# Side-chain changes in a minibinder against a SmpA/OmlA domain protein

The target is a lipoprotein SmpA/OmlA domain-containing protein from Bacteroidota, or possibly one domain of it.

Target sequence: MNSTLMNQLKLGMTTEQVTEILGNSYTISQNKIEDKKEIKILSYRNSDEFYLFKFENNSLKSWNRELLLPTIETKQN

Starting binder sequence: SMRRKVEDIENLLAFLLSKMAREGKSEEEKLDAVANVVKSNGFPKLAKMVKARKKKLVKKGIIVEEKYEVYIDALRKEANQ

Backbone model:
């Protein structure tokens, strides 16, 4: 996952269009119907971070980056 | 591979439960999230078990992230079936 790939994404893309760009190595972090809308979130893991892509009715609405659980080891920084 | 997929789900669950705890989400919401993740990624037996036990666990005051290893063990067992 890098900024060059992320720059190809546009709001409104389907999950298929996004996975064609980003690949198929994702985990589904949410897939449910809420207030009569289908909500799906794809998670792409890269090292110590997740990229989360939120779809409403199979249309990309937003994305954000989240860090893996912060564990601070005094010996390893 | 199935091993990589299981590891990714494990890391995702650890992330989600920690985030939900920091946000003050209820134990019911945490259990719903666990069930949704495992069902969505092809582990319906674990999802059904979590849903079936949800009300009992909430009533007992169980802290979901303290049961993380239980869910991971169940996930690994289902992945080997």
């Amino acid at each position: 996952m890098n900024s060059t790939l992320m720059n190809q994404l546009k709001l409104g893309m389907t999950t298929e269009q996004v996975t064609e760009i980003l690949g198929n190595s994702y985990t589904i972090s949410q897939n449910k119907i809420e207030d009569k809308k289908e909500i799906k979130i794809l998670s792409y893991r890269n090292s110590d971070e997740f990229y989360l892509f939120k779809f409403e009715n199979n249309s990309l609405k937003s994305w954000n980056r989240e860090l893996l659980l912060p564990t601070i080891e005094t010996k390893q920084n | 591979s199935m091993r990589r997929k299981v590891e990714d789900i494990e890391n995702l669950l650890a992330f989600l439960l920690s985030k939900m705890a920091r946000e003050g989400k209820s134990e019911e919401e945490k259990l719903d999230a666990v069930a949704n993740v495992v069902k969505s990624n092809g582990f319906p037996k674990l999802a059904k078990m979590v849903k079936a036990r949800k009300k009992k666990l909430v009533k007992k005051g169980i802290i979901v992230e303290e049961k993380y290893e239980v869910y991971i063990d169940a996930l690994r067992k289902e992945a080997n079936q």

All structures and outcomes described here are computed predictions, and none comes from an experiment.

## Step 1: N11Y+R22M+N41F

N11Y+R22M+N41F is predicted to bind far worse than the starting design, which remains the parent sequence. The variant has no reliable placement on the target. Binder N11 and R22, on helix 1, make only marginal contacts, but N41 on helix 2 rests against target T27 and I28 and hydrogen-bonds to the I28 backbone. A phenylalanine side chain cannot make that bond, so N41F is a plausible cause.

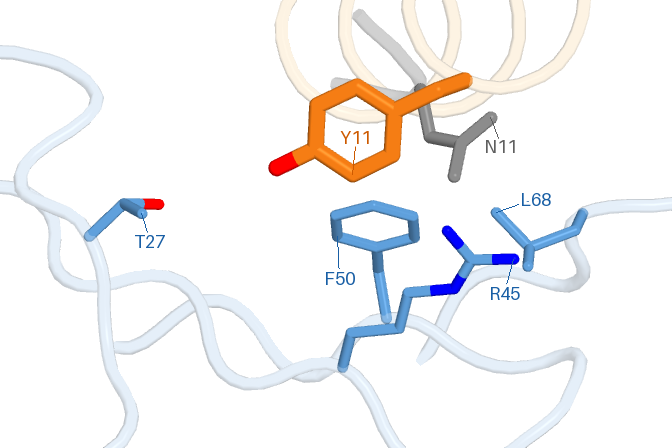
N11Y beside target T27, R45, F50 and L68, with the old side chain gray, the new one orange and target residues blue. These views use one predicted model apiece and draw its polar contacts as dashes; the text goes by what most predictions agree on, which may be fewer bonds.

## Step 2: S18A+E69R

With S18A+E69R, predicted affinity decreases, and neither change is kept. Binder position 18 grazes target L69 as either serine or alanine. On helix 4, binder E69 has no lasting partner, whereas R69 lies against target E73. These contacts do not explain the loss.

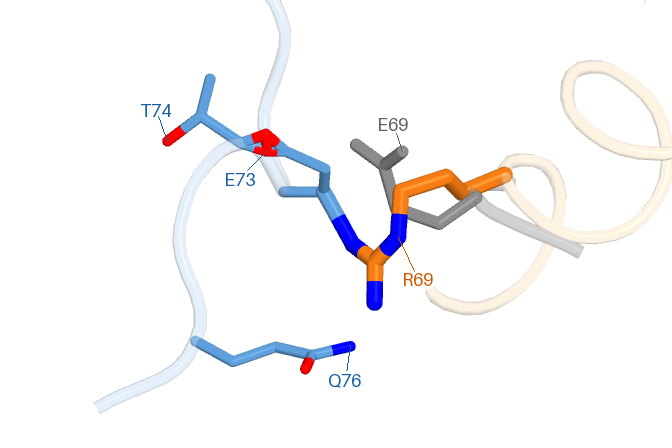
E69R near target E73, T74 and Q76, with the old binder overlaid on the new pose.

## Step 3: N11I+V37P

The predicted effect of N11I+V37P is strongly negative, so the parent sequence stands. Binder V37 normally sits against target S29, but the variant finds no convincing bound arrangement. Proline lacks the backbone NH that a helix needs and may distort helix 2, although a contribution from N11I cannot be excluded.

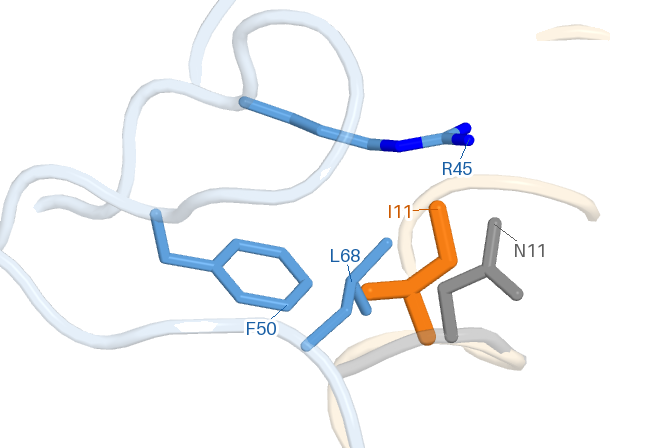
N11I overlaid on the parent pose, with target R45, F50 and L68.

## Step 4: D8E+F15Y

D8E+F15Y is inferior by the score and is dropped. Both helix 1 changes are conservative. Binder E8 keeps the salt bridge that D8 makes with target R45, and both E8 and N11 now pack against that arginine. Binder Y15 retains the contacts of F15 with target F50 and E66 and adds L52. More contact is no guarantee of improvement: the longer acid or the extra hydroxyl may fit less comfortably.

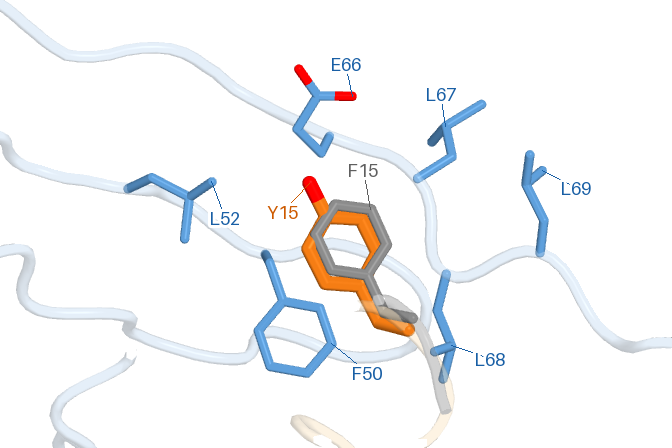
F15Y among target F50, L52, E66, L67, L68 and L69.

## Step 5: L12S+N41D

Predicted affinity decreases sharply with L12S+N41D, and the pair is discarded. Binder L12, on helix 1, nestles against target T27, S29 and F50, and serine removes most of its nonpolar bulk. Aspartate at binder position 41 keeps the shape of asparagine but loses its hydrogen-bond donor. Either change could explain why the variant cannot be placed with confidence.

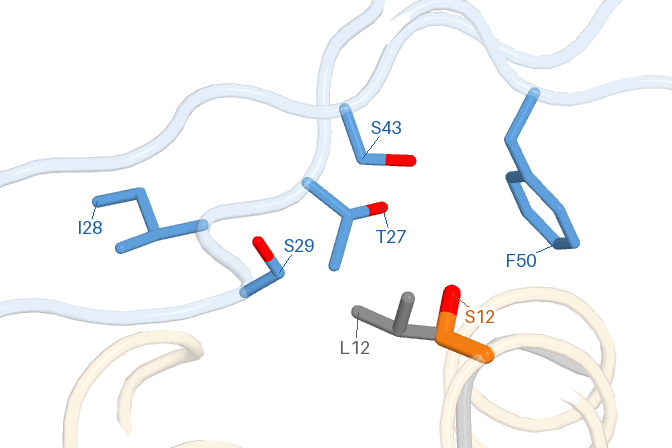
L12S overlaid on the parent pose, with target T27, S29 and F50.

## Step 6: D8R+L12E

D8R+L12E is predicted to bind much worse and is not retained. No dependable complex emerges. Binder D8 pairs with target R45, so arginine would turn an attraction into a repulsion. Glutamate in place of binder L12 would also bring a charge up against the ring of target F50.

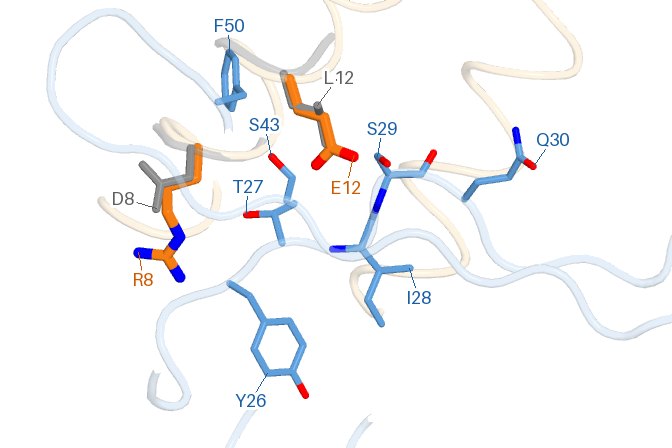
L12E and D8R overlaid on the parent pose, near target Y26, T27, S29 and F50.

## Step 7: D8S+R22E+S40E

By the score, D8S+R22E+S40E is far inferior, leaving the parent sequence as it is. The variant's position on the target is uncertain. D8S removes the binder charge facing target R45, S40E puts a long acid where a small serine meets target I28, and R22E reverses a charge near target P70. Their effects cannot be separated.

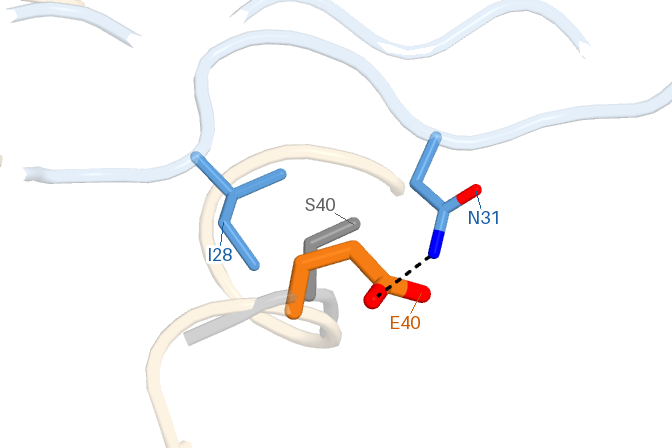
S40E beside target I28 and N31.

## Step 8: L12K+F15H

L12K+F15H has a large negative predicted effect and is set aside. Binder L12 and F15 lie about one helical turn apart, and both touch target F50. A charged lysine and a smaller, more polar ring probably dismantle this hydrophobic patch, consistent with the absence of a trustworthy docked structure.

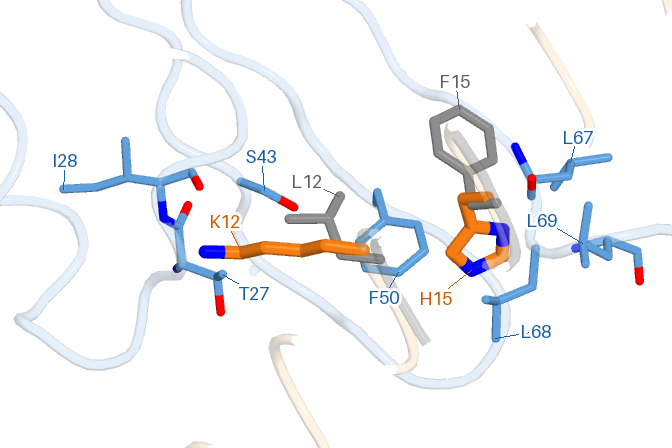
L12K and F15H overlaid on the parent pose, with target T27, F50, L67 and L68.

## Step 9: S40I+N41H

For S40I+N41H, predicted affinity decreases steeply, and both changes are rejected. The original helix 2 residues sit against I28 in a target strand, while the variant has no well-defined binding mode. Branched isoleucine may crowd that strand, and histidine may not reproduce the geometry of the asparagine's bond to the target backbone.

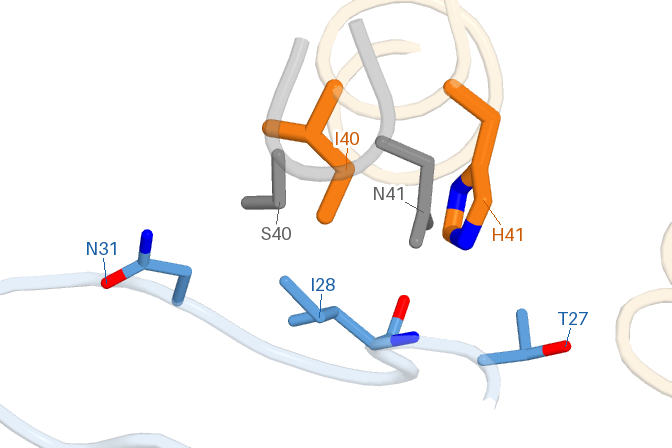
N41H and S40I beside target T27, I28 and N31.

## Step 10: D8R+A14K

D8R+A14K is far inferior by the score and goes no further. Binder A14 only brushes target L69, whereas D8 forms a salt bridge with target R45. Charge reversal at position 8 is therefore the likelier reason that no reliable complex appears, though it again comes with a second change.

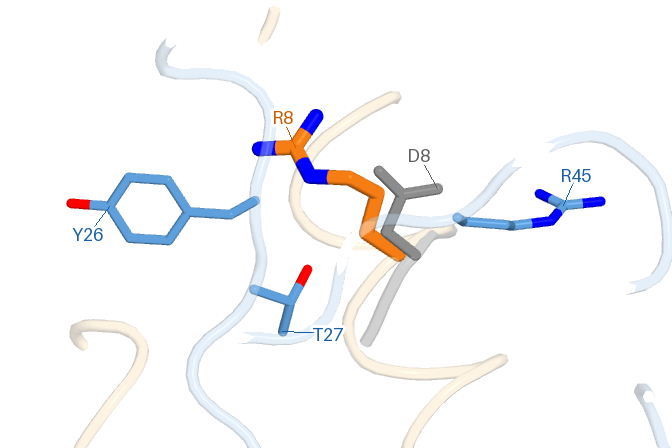
D8R overlaid on the parent pose, with target Y26, T27 and R45.

## Step 11: L12M+N41H

L12M+N41H is predicted to bind far worse, so the parent sequence is unchanged. The variant cannot be docked convincingly. Methionine keeps binder position 12 hydrophobic, but is more flexible than leucine and may fit differently against target S29 and F50. N41H recurs from step 9, adding to the suspicion that the bond to the target I28 backbone matters.

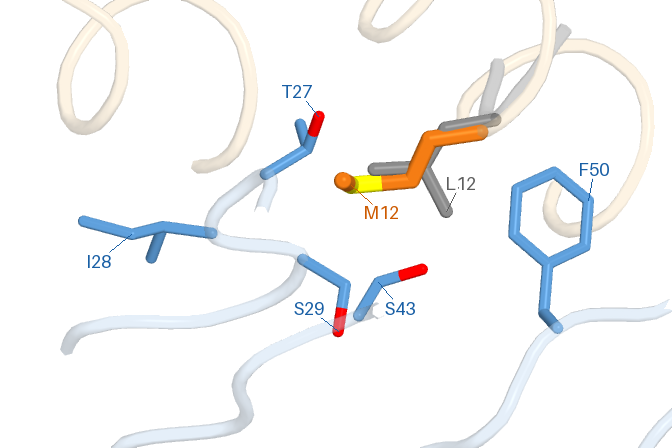
L12M overlaid on the parent pose, with target T27, S29, S43 and F50.

## Step 12: L12K+A14T

The predicted effect of L12K+A14T is strongly negative, and neither change survives. The bound arrangement is again unresolved. Lysine would carry a charge into the space that binder L12 fills beside target F50. Threonine at the peripheral position 14 favors a helix less than alanine does and could add to the cost.

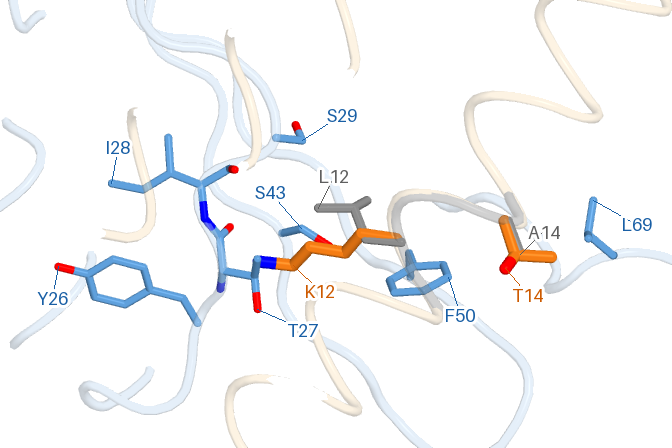
L12K and A14T overlaid on the parent pose, with target T27, S29, F50 and L69.

## Step 13: L12T+F15S+S40V

With L12T+F15S+S40V, predicted affinity decreases greatly, and the parent sequence stays. Both binder side chains that cover target F50 become smaller and polar, while valine adds a branch beside target I28. Lost hydrophobic packing is a reasonable explanation for the lack of a credible complex, but no single change is isolated.

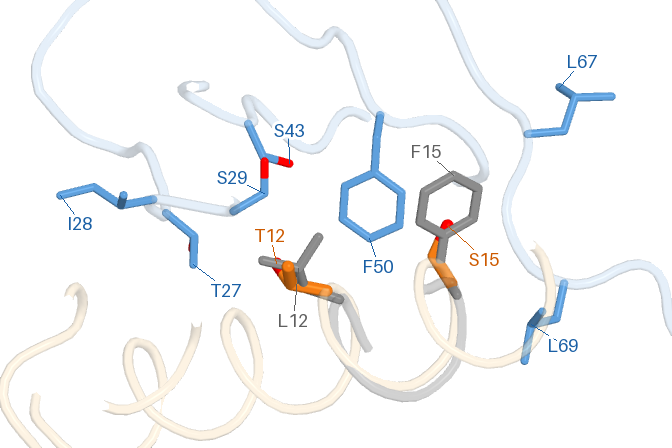
L12T and F15S overlaid on the parent pose, with target T27, S29, F50 and L67.

## Step 14: N11Y+Y68F

N11Y+Y68F is predicted to bind better and becomes the parent sequence. Where binder N11 scarcely reaches target R45, F50 and L68, the larger Y11 packs against all three. An aromatic ring suits both the flat end of an arginine and nonpolar neighbors. On helix 4, binder F68 gains a contact with target I72 that Y68 lacks. Either change may help, and the result suggests that the loss in step 1 involves R22M or N41F rather than N11Y alone.

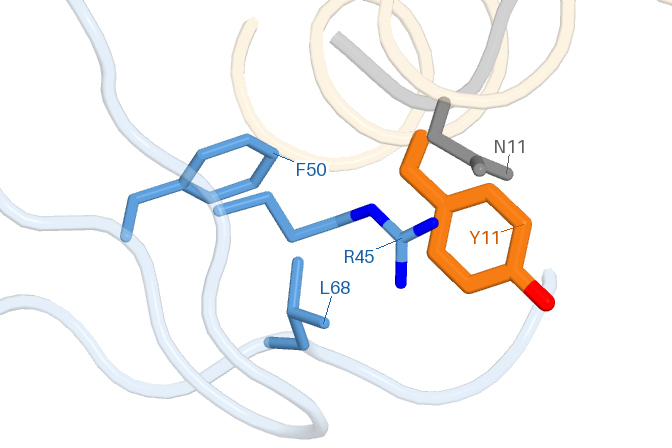
N11Y beside target R45, F50 and L68.

## Step 15: K5R+E69R+V70A

K5R+E69R+V70A is superior by the score, and all three changes carry forward. Binder R5 loses the faint contact of K5 with target T27, position 70 still has no steady partner, and R69 skims the target loop from E73 to Q76. Elsewhere, binder L12 takes over from N41 in packing against target T27, and binder R4 loses a hydrogen bond to the target R45 backbone. These shifts offer no clear explanation. E69R also appears in the inferior variant of step 2, so it cannot simply take the credit.

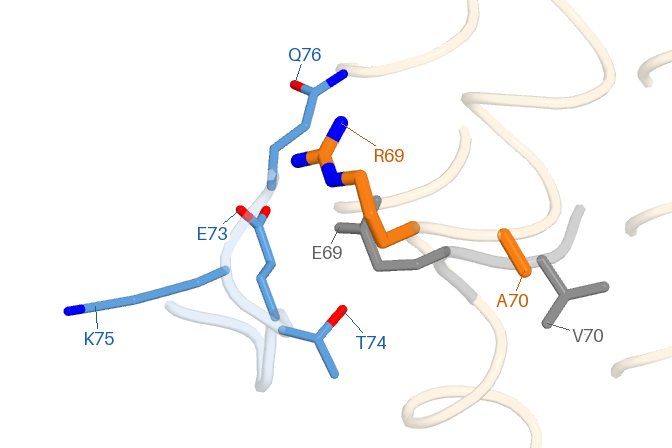
E69R and V70A with target E73, T74, K75 and Q76.

## Step 16: E7I+I63S

Predicted affinity increases with E7I+I63S, giving a new parent sequence. On helix 1, binder I7 gives up the salt bridge of E7 with target R45 and only grazes that residue. Binder position 63, in a loop, has no persistent target contact before or after. Binder F15 now reaches target L67, binder K19 forms a salt bridge with target E66, and packing against target T27 passes from L12 back to N41. A small resettling of the interface may outweigh the lost charge pair.

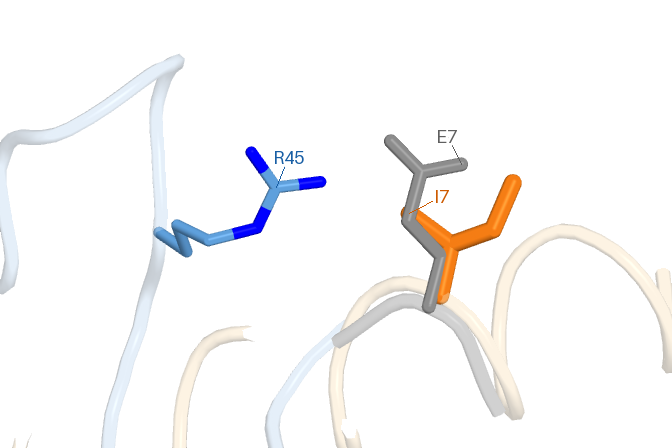
E7I beside target R45.

## Step 17: N36I+R69K

N36I+R69K is predicted to bind far worse and is not kept. Binder N36, on helix 2, hydrogen-bonds to the backbone of target N31, which an isoleucine side chain cannot do. Binder K69 loses the light contacts of R69 with target E73 and T74. Although binder R4 regains its bond to the target R45 backbone, F15 loses its packing with target F50 and L67, and the K19 bridge to target E66 breaks. Losing an anchor on helix 2 may thus disturb helix 1 as well.

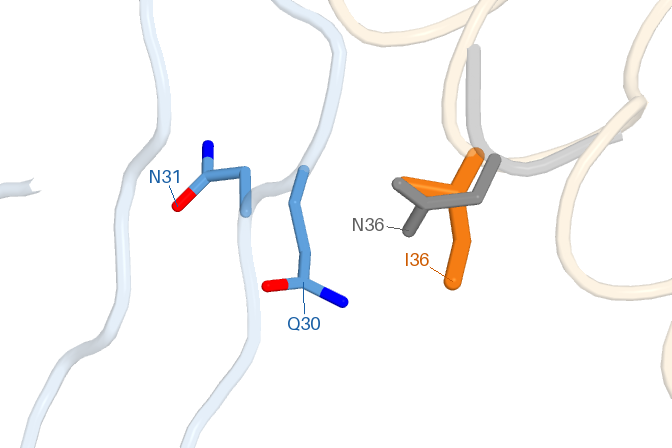
N36I beside target Q30 and N31.

## Step 18: R22I+S40V

The predicted effect of R22I+S40V is strongly negative, and the parent sequence is retained. The variant has no reliable placement. In the parent, binder R22 lies against target L69, which the shorter isoleucine may not reach. Valine may crowd target I28, a reading that fits every larger replacement tried for binder S40.

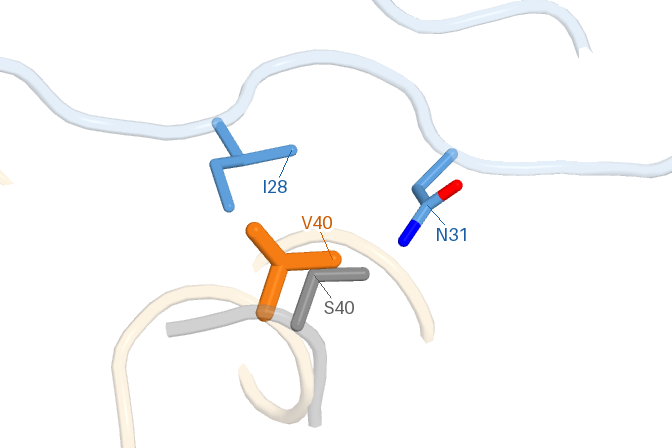
S40V overlaid on the parent pose, with target I28 and N31.

## What the predictions favor

The best design comes from step 16. It carries K5R+E7I+N11Y+I63S+Y68F+E69R+V70A and is predicted to bind far better than the start.

Final binder sequence: SMRRRVIDIEYLLAFLLSKMAREGKSEEEKLDAVANVVKSNGFPKLAKMVKARKKKLVKKGISVEEKFRAYIDALRKEANQ

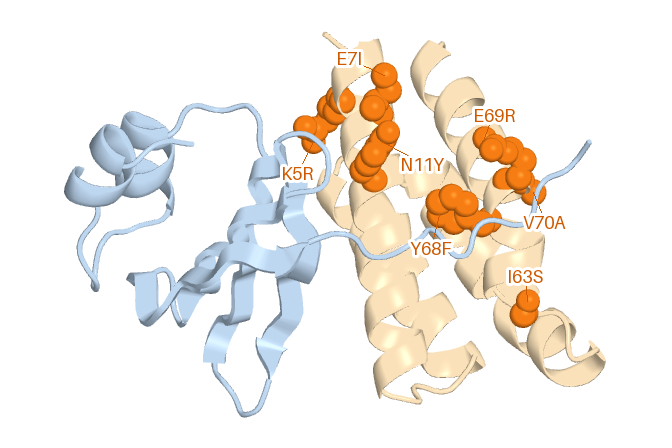
The final complex, with the target pale blue, the binder pale orange and side chains that differ from the start as orange spheres.

Because changes always come in groups, the preferences of single positions are inferences. On binder helix 1, the predictions favor leucine at 12 and phenylalanine at 15 over target F50, with aspartate at 8 and tyrosine at 11 beside target R45. Binder K19 and R22 extend this face to target E66 and L69, while an acid at position 7 appears dispensable.

On helix 2, they favor asparagines at 36 and 41 to hydrogen-bond with the target backbone at N31 and I28, valine at 37 against target S29, and a small serine at 40. They disfavor polar or charged residues in the hydrophobic patch, loss of the negative charge at 8, proline at 37, extra bulk at 40, and replacement of either backbone-binding asparagine.